Substitutions in an antibody Fv against a DUF551 domain-containing protein

The target is a DUF551 domain-containing protein from Blautia hansenii.

Target sequence: MNVLEKILEEIKEATFQEDAPIYMGDMEVDGYVRASRIEEIIRSHMDDGSKSDWIPCSERLPEKPVFGEDSYIVQTNNIITPFSAFWDGEEWTDVSDDKVKGVIAWQPLPKRYKGK

Starting Fv, numbered sequentially along each chain: VH: QVQLLESGGKLVKPGGSLRLSCAASGFTFSKYYMIWIRQAPGKGLEWISYISSNGKTIIYADSLMGRFTISRDNAKNSLYLQMNSLRTEDTAVYYCARQEVTQIGLKLFRTGLEHWGQGTLVTVSS VL: DIVMTQSPLSLPVTPGEPASISCRSSQSVEDDDGYNYLEWYLQKPGQSPQLLIYLASNRASGVPDRFSGSGSGTDFTLKISRVEAEDAGVYYCMQFYNLRGTFGGGTKVEIK

This is the structural model for those sequences.
Amino acid sequence: MNVLEKILEEIKEATFQEDAPIYMGDMEVDGYVRASRIEEIIRSHMDDGSKSDWIPCSERLPEKPVFGEDSYIVQTNNIITPFSAFWDGEEWTDVSDDKVKGVIAWQPLPKRYKGK
Amino acid sequence: QVQLLESGGKLVKPGGSLRLSCAASGFTFSKYYMIWIRQAPGKGLEWISYISSNGKTIIYADSLMGRFTISRDNAKNSLYLQMNSLRTEDTAVYYCARQEVTQIGLKLFRTGLEHWGQGTLVTVSS
Amino acid sequence: DIVMTQSPLSLPVTPGEPASISCRSSQSVEDDDGYNYLEWYLQKPGQSPQLLIYLASNRASGVPDRFSGSGSGTDFTLKISRVEAEDAGVYYCMQFYNLRGTFGGGTKVEIK
């Protein structure tokens, strides 16, 4: 089943159904799903077998966590291999809780592989 | 060798104040989150508070709102707990502990209290 | 706060026999990636607590393999496959899901 078929199946599963006709204003519809849910489903499949999208720090930084820190993959200007770092809304820190200098880009952690 | 040493525990009357200290050695103190935990005599462990490595993030247990203040002085490798308006139920051994950072695959975690001090006894009694 | 409930409160065990301690949280301590923010500690008489298990199932350094942790979400178990005399003490579970920790009430393991 290709990626588009998977997306279609997930949209169908997320679509609410009712025992009676559903209306949006005067228009009868055969079901509904929130636009944010459709976007979430599509975005969850955009990384299936595709390259990761780096986000330049010059473009934007990650959102401040509600509390604590979130983990991301970072690229620095002085270390060739990307590595994991915490983001607290202000600073990047590594596994030793040292400030990570020279972070030029970041990305979310890859999702778990769910292959055949 | 990581060492944590609490001090300042003593007998205090209800309504009094007391400042506990935790002296750290054997590691770069300024790189670690630190935690206070207490244990009333014959009772279980109670998490009290933590403070981030740079001191900017502080969290307290709900039951202690407004009476205790955690702080640190990274230049002195010291962690502090200022306790005000003390009550008899604050009678406990107070421990400091170091928060660990662990990596599993690509994900980082703040978990595990592998290093504890020996504790300092605070007694609040008339 | 997340309430941690341990059972049993007291557990007498014959040396060489297995022991099992239960910990239940009032809400899930599992993150979106499936990691469970649950730790187990042993406090031997007159000592500070020592870490046994982190992230529900990982043994801390130097902890014998007779200790194992399992569970997910809200239900967790610590097992000792063959209890030894030095295993006596009070066992605590602790969650640290949202950086605000809470301990269980403890389980006293006594060697008969």

Every structure and every statement about binding here comes from computer prediction, with nothing measured.

The first variant pairs VH Y32F with VL L99F. VH Tyr32, in CDR-H1, only grazes the target's Asp97, while VL Leu99, in CDR-L3, rests against the target's Phe67 and Gly68. Against the target, the pair makes for an essentially unchanged binder in the prediction, so the starting design remains the running best. Both phenylalanines repeat the contacts of the residues they replace, which suggests that the lost hydroxyl does little and the added ring finds nothing new.

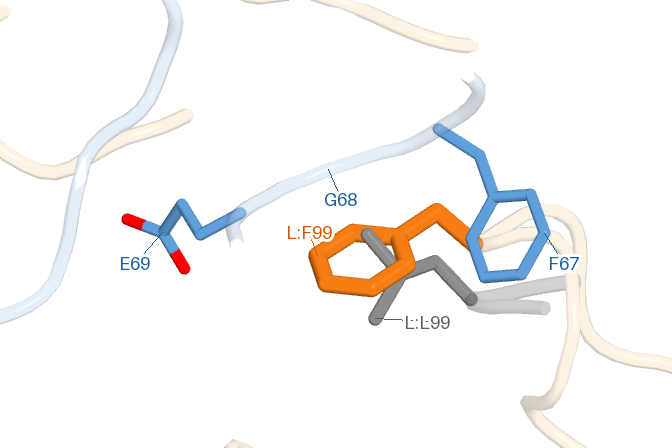
VL L99F beside the target's Phe67, Gly68 and Glu69, with the old side chain gray, the new one orange and target residues blue. Throughout, dashed lines are the polar contacts of just the one model drawn; some don't hold up in repeat predictions, and the text doesn't count them.

The next variant makes VH Q103W and VH L108T, both in CDR-H3. Gln103 brushes the target's Ser84 and Val95. Leu108 hydrogen-bonds through its backbone to the target's Ser71 and nestles against Ser84, Ala85, Phe86 and Val95. On the matter of these substitutions, predicted binding suffers, and neither is kept. The complex cannot be modelled reliably, so there are no new contacts to read. A short, polar threonine may suit the leucine's largely nonpolar site poorly, but the bulky tryptophan could also be responsible.

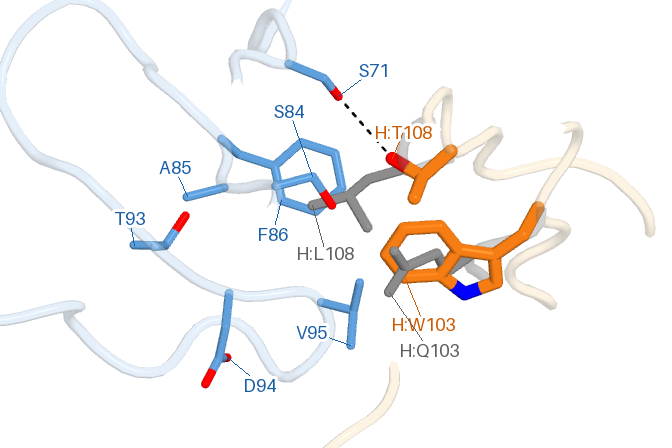
VH L108T and Q103W near the target's Ser71, Ser84, Ala85, Phe86 and Val95.

VH S53N is then combined with VH L108P. Ser53, in CDR-H2, hydrogen-bonds to the target's Asp97, and Leu108 occupies the site just described. Regarding the target, this variant is predicted to be a worse binder than the running best and is set aside. Again no trustworthy structure emerges. Proline restricts the backbone and lacks an amide hydrogen, which could upset the bond to Ser71, although its effect cannot be separated from that of the asparagine.

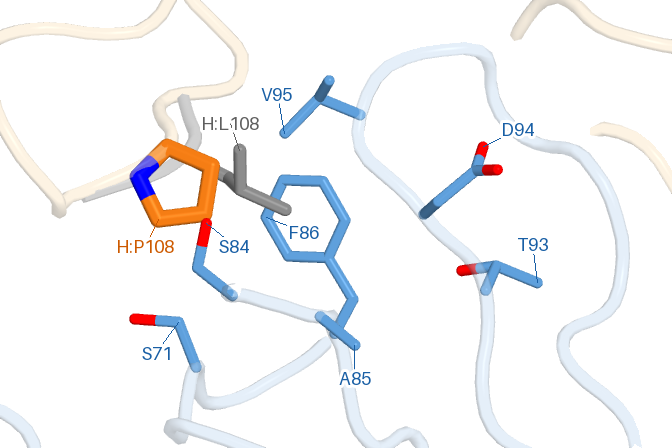
VH L108P among the target's Ser71, Ser84, Ala85, Phe86 and Val95.

Another variant brings together VH K31N, N54R and L106W. Lys31, in CDR-H1, lies against the target's Asp98 and forms a salt bridge with it. Asn54, in CDR-H2, scarcely reaches the target's Glu91. Leu106, in CDR-H3, touches the target's Ile73 and Pro110 and makes a backbone hydrogen bond to Ser84. Against the target, the combination makes for a far better predicted binder, and it becomes the running best.

VH Asn31 now sits against the target's Ser96, VH Arg54 forms salt bridges with Glu91 and Asp97, and VH Trp106 adds Phe83 to the leucine's contacts. Elsewhere, VH Ser53 settles against the target's Asp97, VH Lys56 pairs with Asp88, and VH Gln103 hydrogen-bonds to Ser84. A long cation among acidic loops and a broad ring on a hydrophobic patch are both plausible gains, but this variant cannot divide the credit.

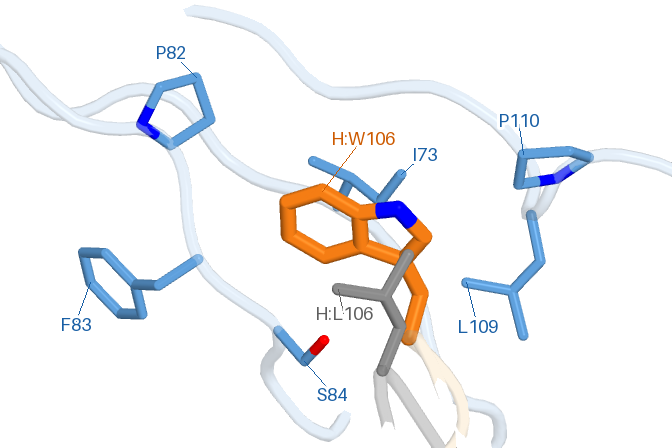
VH L106W with the target's Ile73, Pro82, Phe83, Ser84, Leu109 and Pro110.

VL N98D alters a CDR-L3 residue that leans on the target's Phe67. On the matter of N98D, predicted binding is largely unaffected, and the asparagine stays. Aspartate makes the same contact with nearly the same shape, so the added charge appears to matter little here.

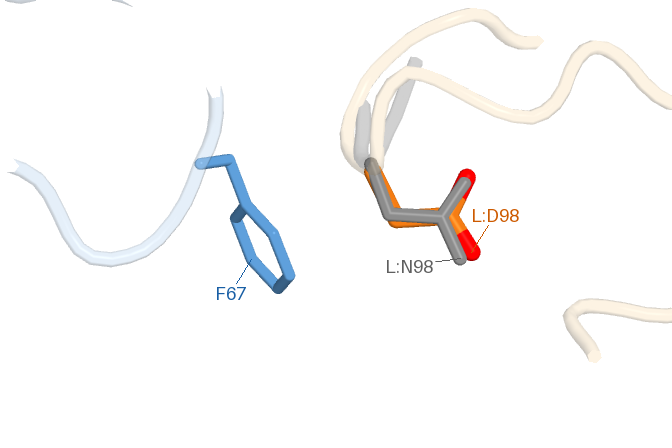
VL N98D next to the target's Phe67.

VH L108V changes only the leucine that bonds to the target's Ser71 and contacts Ser84, Ala85, Phe86 and Val95. Regarding the target, the L108V variant is predicted to be a far worse binder than the running best and is dropped. It has no dependable modelled complex. Since valine is also nonpolar, hydrophobicity alone seems insufficient. Valine is shorter and branches next to the backbone, so the site probably needs leucine's particular reach and shape.

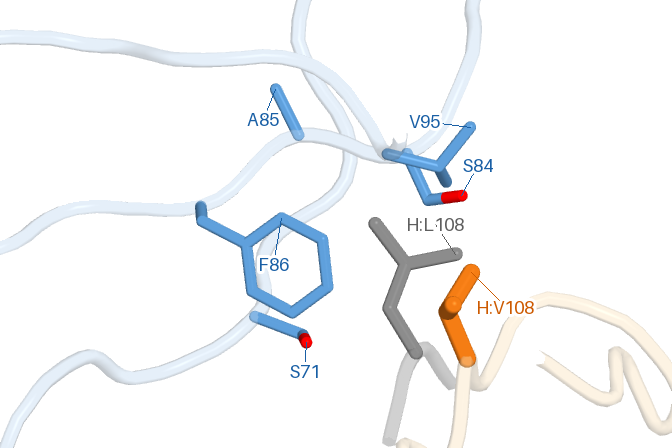
VH L108V among the target's Ser71, Ser84, Ala85, Phe86 and Val95.

VH K107R replaces the neighbouring lysine, which lies along the target's Leu109. Against the target, K107R makes for a worse binder by prediction, so lysine is retained. Arginine keeps both the positive charge and the Leu109 contact, and the contacts do not explain the decline.

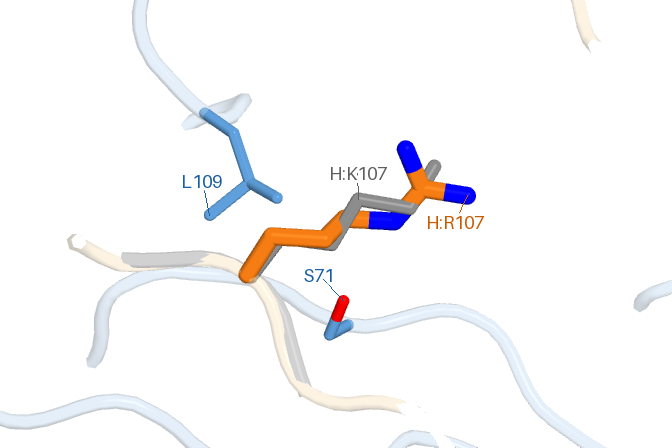
VH K107R near the target's Ser71 and Leu109.

VH W106S comes with VL G34W. Trp106 covers the target's Ile73, Phe83 and Pro110 and bonds through its backbone to Ser84, whereas Gly34, in CDR-L1, makes only glancing contact with the target's Arg112. On the matter of this pair, modelled binding suffers, and the running best stands.

VH Ser106 holds on to the target's Ile73 and Ser84 but loses Phe83 and Pro110, and the bond from VH Gln103 to Ser84 disappears. VL Trp34 makes a backbone hydrogen bond to the target's Arg112 and touches Lys114. VL Asp32 and Asp33 engage the target's Lys111, the former through a salt bridge, and VH Leu108 moves against Ser71. Uncovering the hydrophobic patch likely costs more than these additions return, though neither substitution is tested alone.

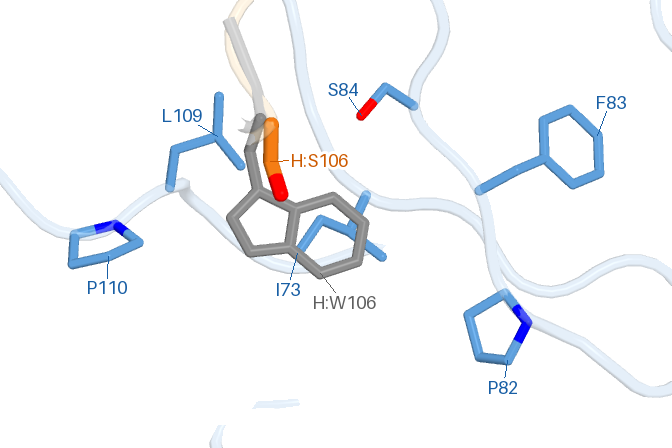
VH W106S with the target's Ile73, Phe83, Ser84 and Pro110.

VH N31L swaps the asparagine resting against the target's Ser96. Regarding the target, the N31L variant is expected to be a worse binder than the running best and is not carried forward. Leucine touches Ser96 too, so the contacts give no clear cause. A nonpolar side chain may simply be less suited to this polar, acidic loop.

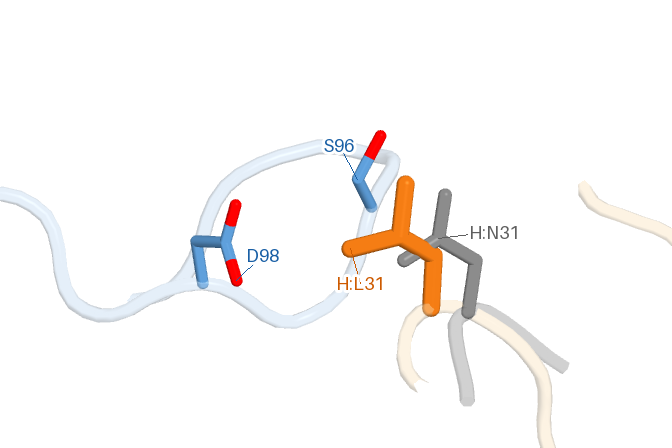
VH N31L near the target's Ser96 and Asp98.

VH R54I replaces the arginine that pairs with the target's Glu91 and Asp97. Against the target, R54I makes for a worse predicted binder, and arginine stays. Isoleucine has no consistent contact with the target. This isolated substitution supports the inference that position 54 needs length and positive charge to engage the nearby carboxylates.

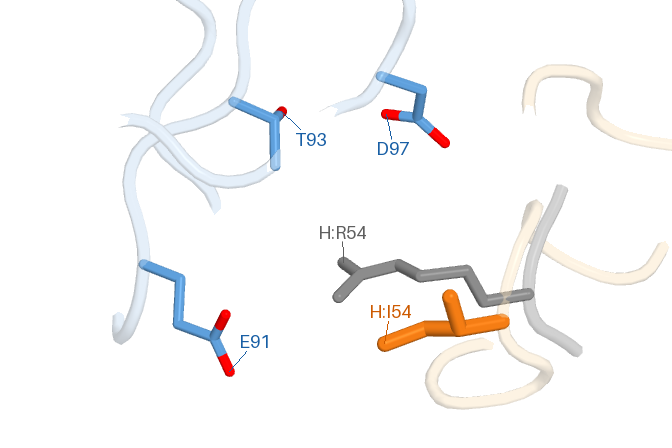
VH R54I near the target's Glu91, Thr93 and Asp97.

The following variant combines VH N31K, R54N and K107R. Asn31 touches the target's Ser96, Arg54 pairs with Glu91 and Asp97, and Lys107 lies along Leu109. On the matter of these substitutions, computed binding suffers greatly, and all are discarded. The placement of the Fv becomes too uncertain to interpret. Positions 31 and 54 are back to their starting residues, so losing the salt bridges at 54 probably compounds the penalty already seen for K107R. VH Trp106 is still present but cannot compensate.

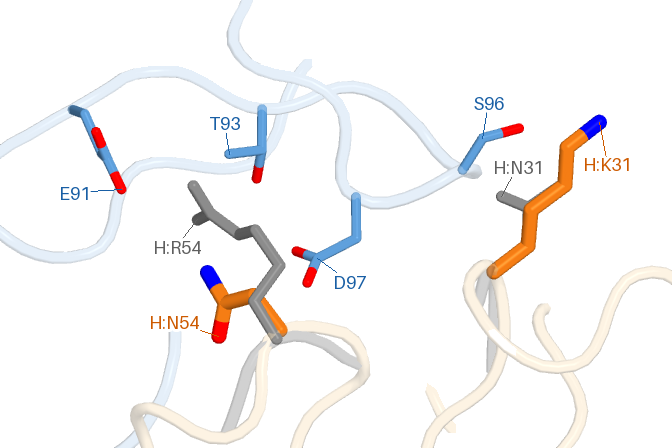
VH N31K and R54N, laid onto the earlier design's pose, near the target's Glu91, Ser96 and Asp97.

VL L99W returns to the leucine against the target's Phe67 and Gly68. Regarding the target, the L99W variant is predicted to be a better binder than the running best, and it takes that place. Tryptophan keeps both contacts and extends to the target's Glu69. Meanwhile VH Arg54 comes against the target's Lys99 and VH Leu108 against Ser71. Phenylalanine at VL 99 gained no contact earlier, so the benefit probably comes from the larger indole covering more of the loop.

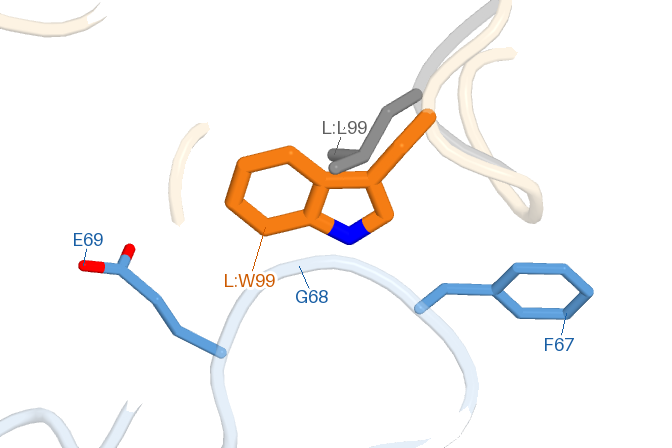
VL L99W beside the target's Phe67, Gly68 and Glu69.

VH R54K is paired with VL D33K. At this stage Arg54 forms a salt bridge with the target's Glu91, hydrogen-bonds to the backbone of Asp97 and touches Lys99. Asp33, in CDR-L1, only skims the target's Leu109 and Arg112. Against the target, the pair makes for a better modelled binder and becomes the running best.

VH Lys54 now pairs with the target's Asp98. VL Lys33 lies along the target's Leu109 and Lys111 and makes a backbone-to-backbone hydrogen bond with Arg112. VL Glu30 gains a salt bridge to the target's Lys114, VH Ser53 adds a backbone hydrogen bond to Asp97, and VH Trp106 trades Pro110 for Leu109. VH Tyr33 loses its hydrogen bond to the target's Glu69, and VH Arg110 no longer lies closely against that residue. A lysine at VL 33 looks odd beside a basic segment, but its long aliphatic stem may help CDR-L1 settle there. Which substitution drives the gain is unresolved.

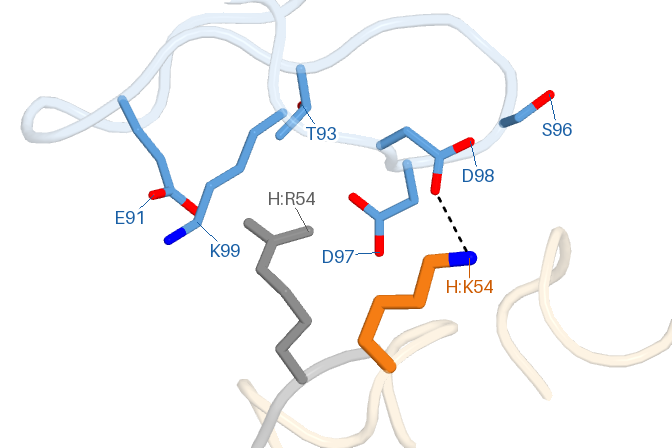
VH R54K near the target's Glu91, Asp97, Asp98 and Lys99.

VH Y33T is tried with VL W99Y. Tyr33, in CDR-H1, is by now only in light contact with the target's Glu69 and Asp97, while Trp99 spans the target's Phe67, Gly68 and Glu69. On the matter of this pair, predicted binding suffers, and neither is adopted. VH Thr33 makes no lasting target contact, and VH Lys54 comes against the target's Asp97. VL Tyr99 keeps Phe67 and Gly68 but meets Glu69 through a hydrogen bond to its backbone. Reduced aromatic coverage at either position could account for the decline.

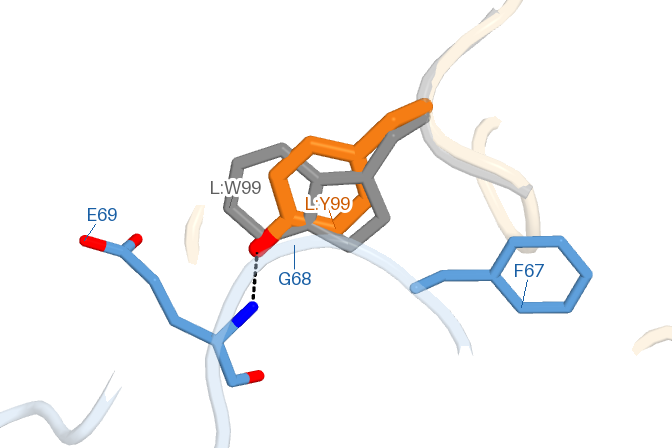
VL W99Y beside the target's Phe67, Gly68 and Glu69.

VH S52M, VH L108F and VL G34Y are made together. Ser52, in CDR-H2, is marginally in contact with the target's Asp97, and Gly34 likewise with Arg112 and Lys114. Leu108 bonds to the target's Ser71 and fits against it, Ser84, Ala85, Phe86 and Val95. Regarding the target, this variant is predicted to be a far worse binder than the running best and is set aside. No credible arrangement of the complex is found. Each substitution adds bulk, so any could cause crowding, though the result fits the pattern of every other variant that replaces Leu108.

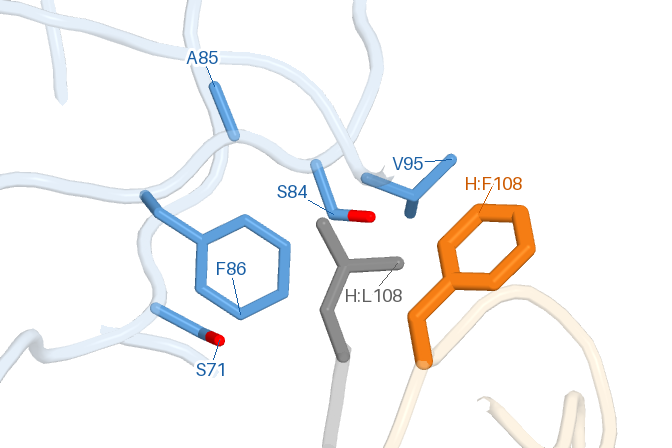
VH L108F among the target's Ser71, Ser84, Ala85, Phe86 and Val95.

The best design overall carries VH K31N, N54K and L106W with VL D33K and L99W. It is predicted to bind far better than the starting design, and its interface is modelled with confidence.

Final Fv: VH: QVQLLESGGKLVKPGGSLRLSCAASGFTFSNYYMIWIRQAPGKGLEWISYISSKGKTIIYADSLMGRFTISRDNAKNSLYLQMNSLRTEDTAVYYCARQEVTQIGWKLFRTGLEHWGQGTLVTVSS VL: DIVMTQSPLSLPVTPGEPASISCRSSQSVEDDKGYNYLEWYLQKPGQSPQLLIYLASNRASGVPDRFSGSGSGTDFTLKISRVEAEDAGVYYCMQFYNWRGTFGGGTKVEIK

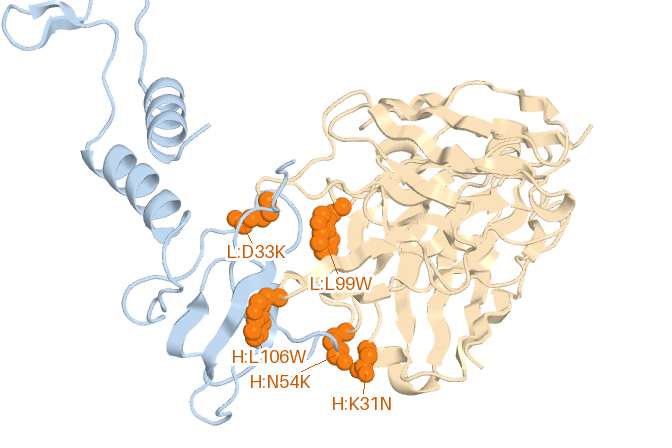
The final complex, with the target pale blue, the binder pale orange and the side chains that differ from the start as orange spheres.

The predictions favor a hydrophobic CDR-H3 laid against the target's strands and secured by backbone hydrogen bonds to Ser71 and Ser84. Leucine is preferred at VH 108, against the target's Ala85, Phe86 and Val95, with VH Val101 sharing that patch. A large aromatic appears to suit VH 106, where tryptophan covers the target's Ile73, Pro82, Phe83 and Leu109. Tryptophan is also favored at VL 99, across the target's Phe67 to Glu69.

Around this core, the predictions favor positive side chains facing the target's acidic residues. Lysine or arginine suits VH 54, near the target's Glu91, Asp97 and Asp98. In the final model VH Lys56 pairs with the target's Asp88, Glu90 and Glu91, VH Lys107 with Asp70, and VH Arg110 with Glu69 and Asp97. Small polar residues at VH 31 and 53 meet the target's Ser96 and Asp97, while VL Lys33 and Glu30 engage its C-terminal segment.

The predictions argue most strongly against replacing VH Leu108, even with valine. They also disfavor isoleucine at VH 54, leucine at VH 31 and arginine at VH 107. Shrinking VH Trp106, VH Tyr33 or VL Trp99 looks unpromising too, though that evidence comes only from combined substitutions.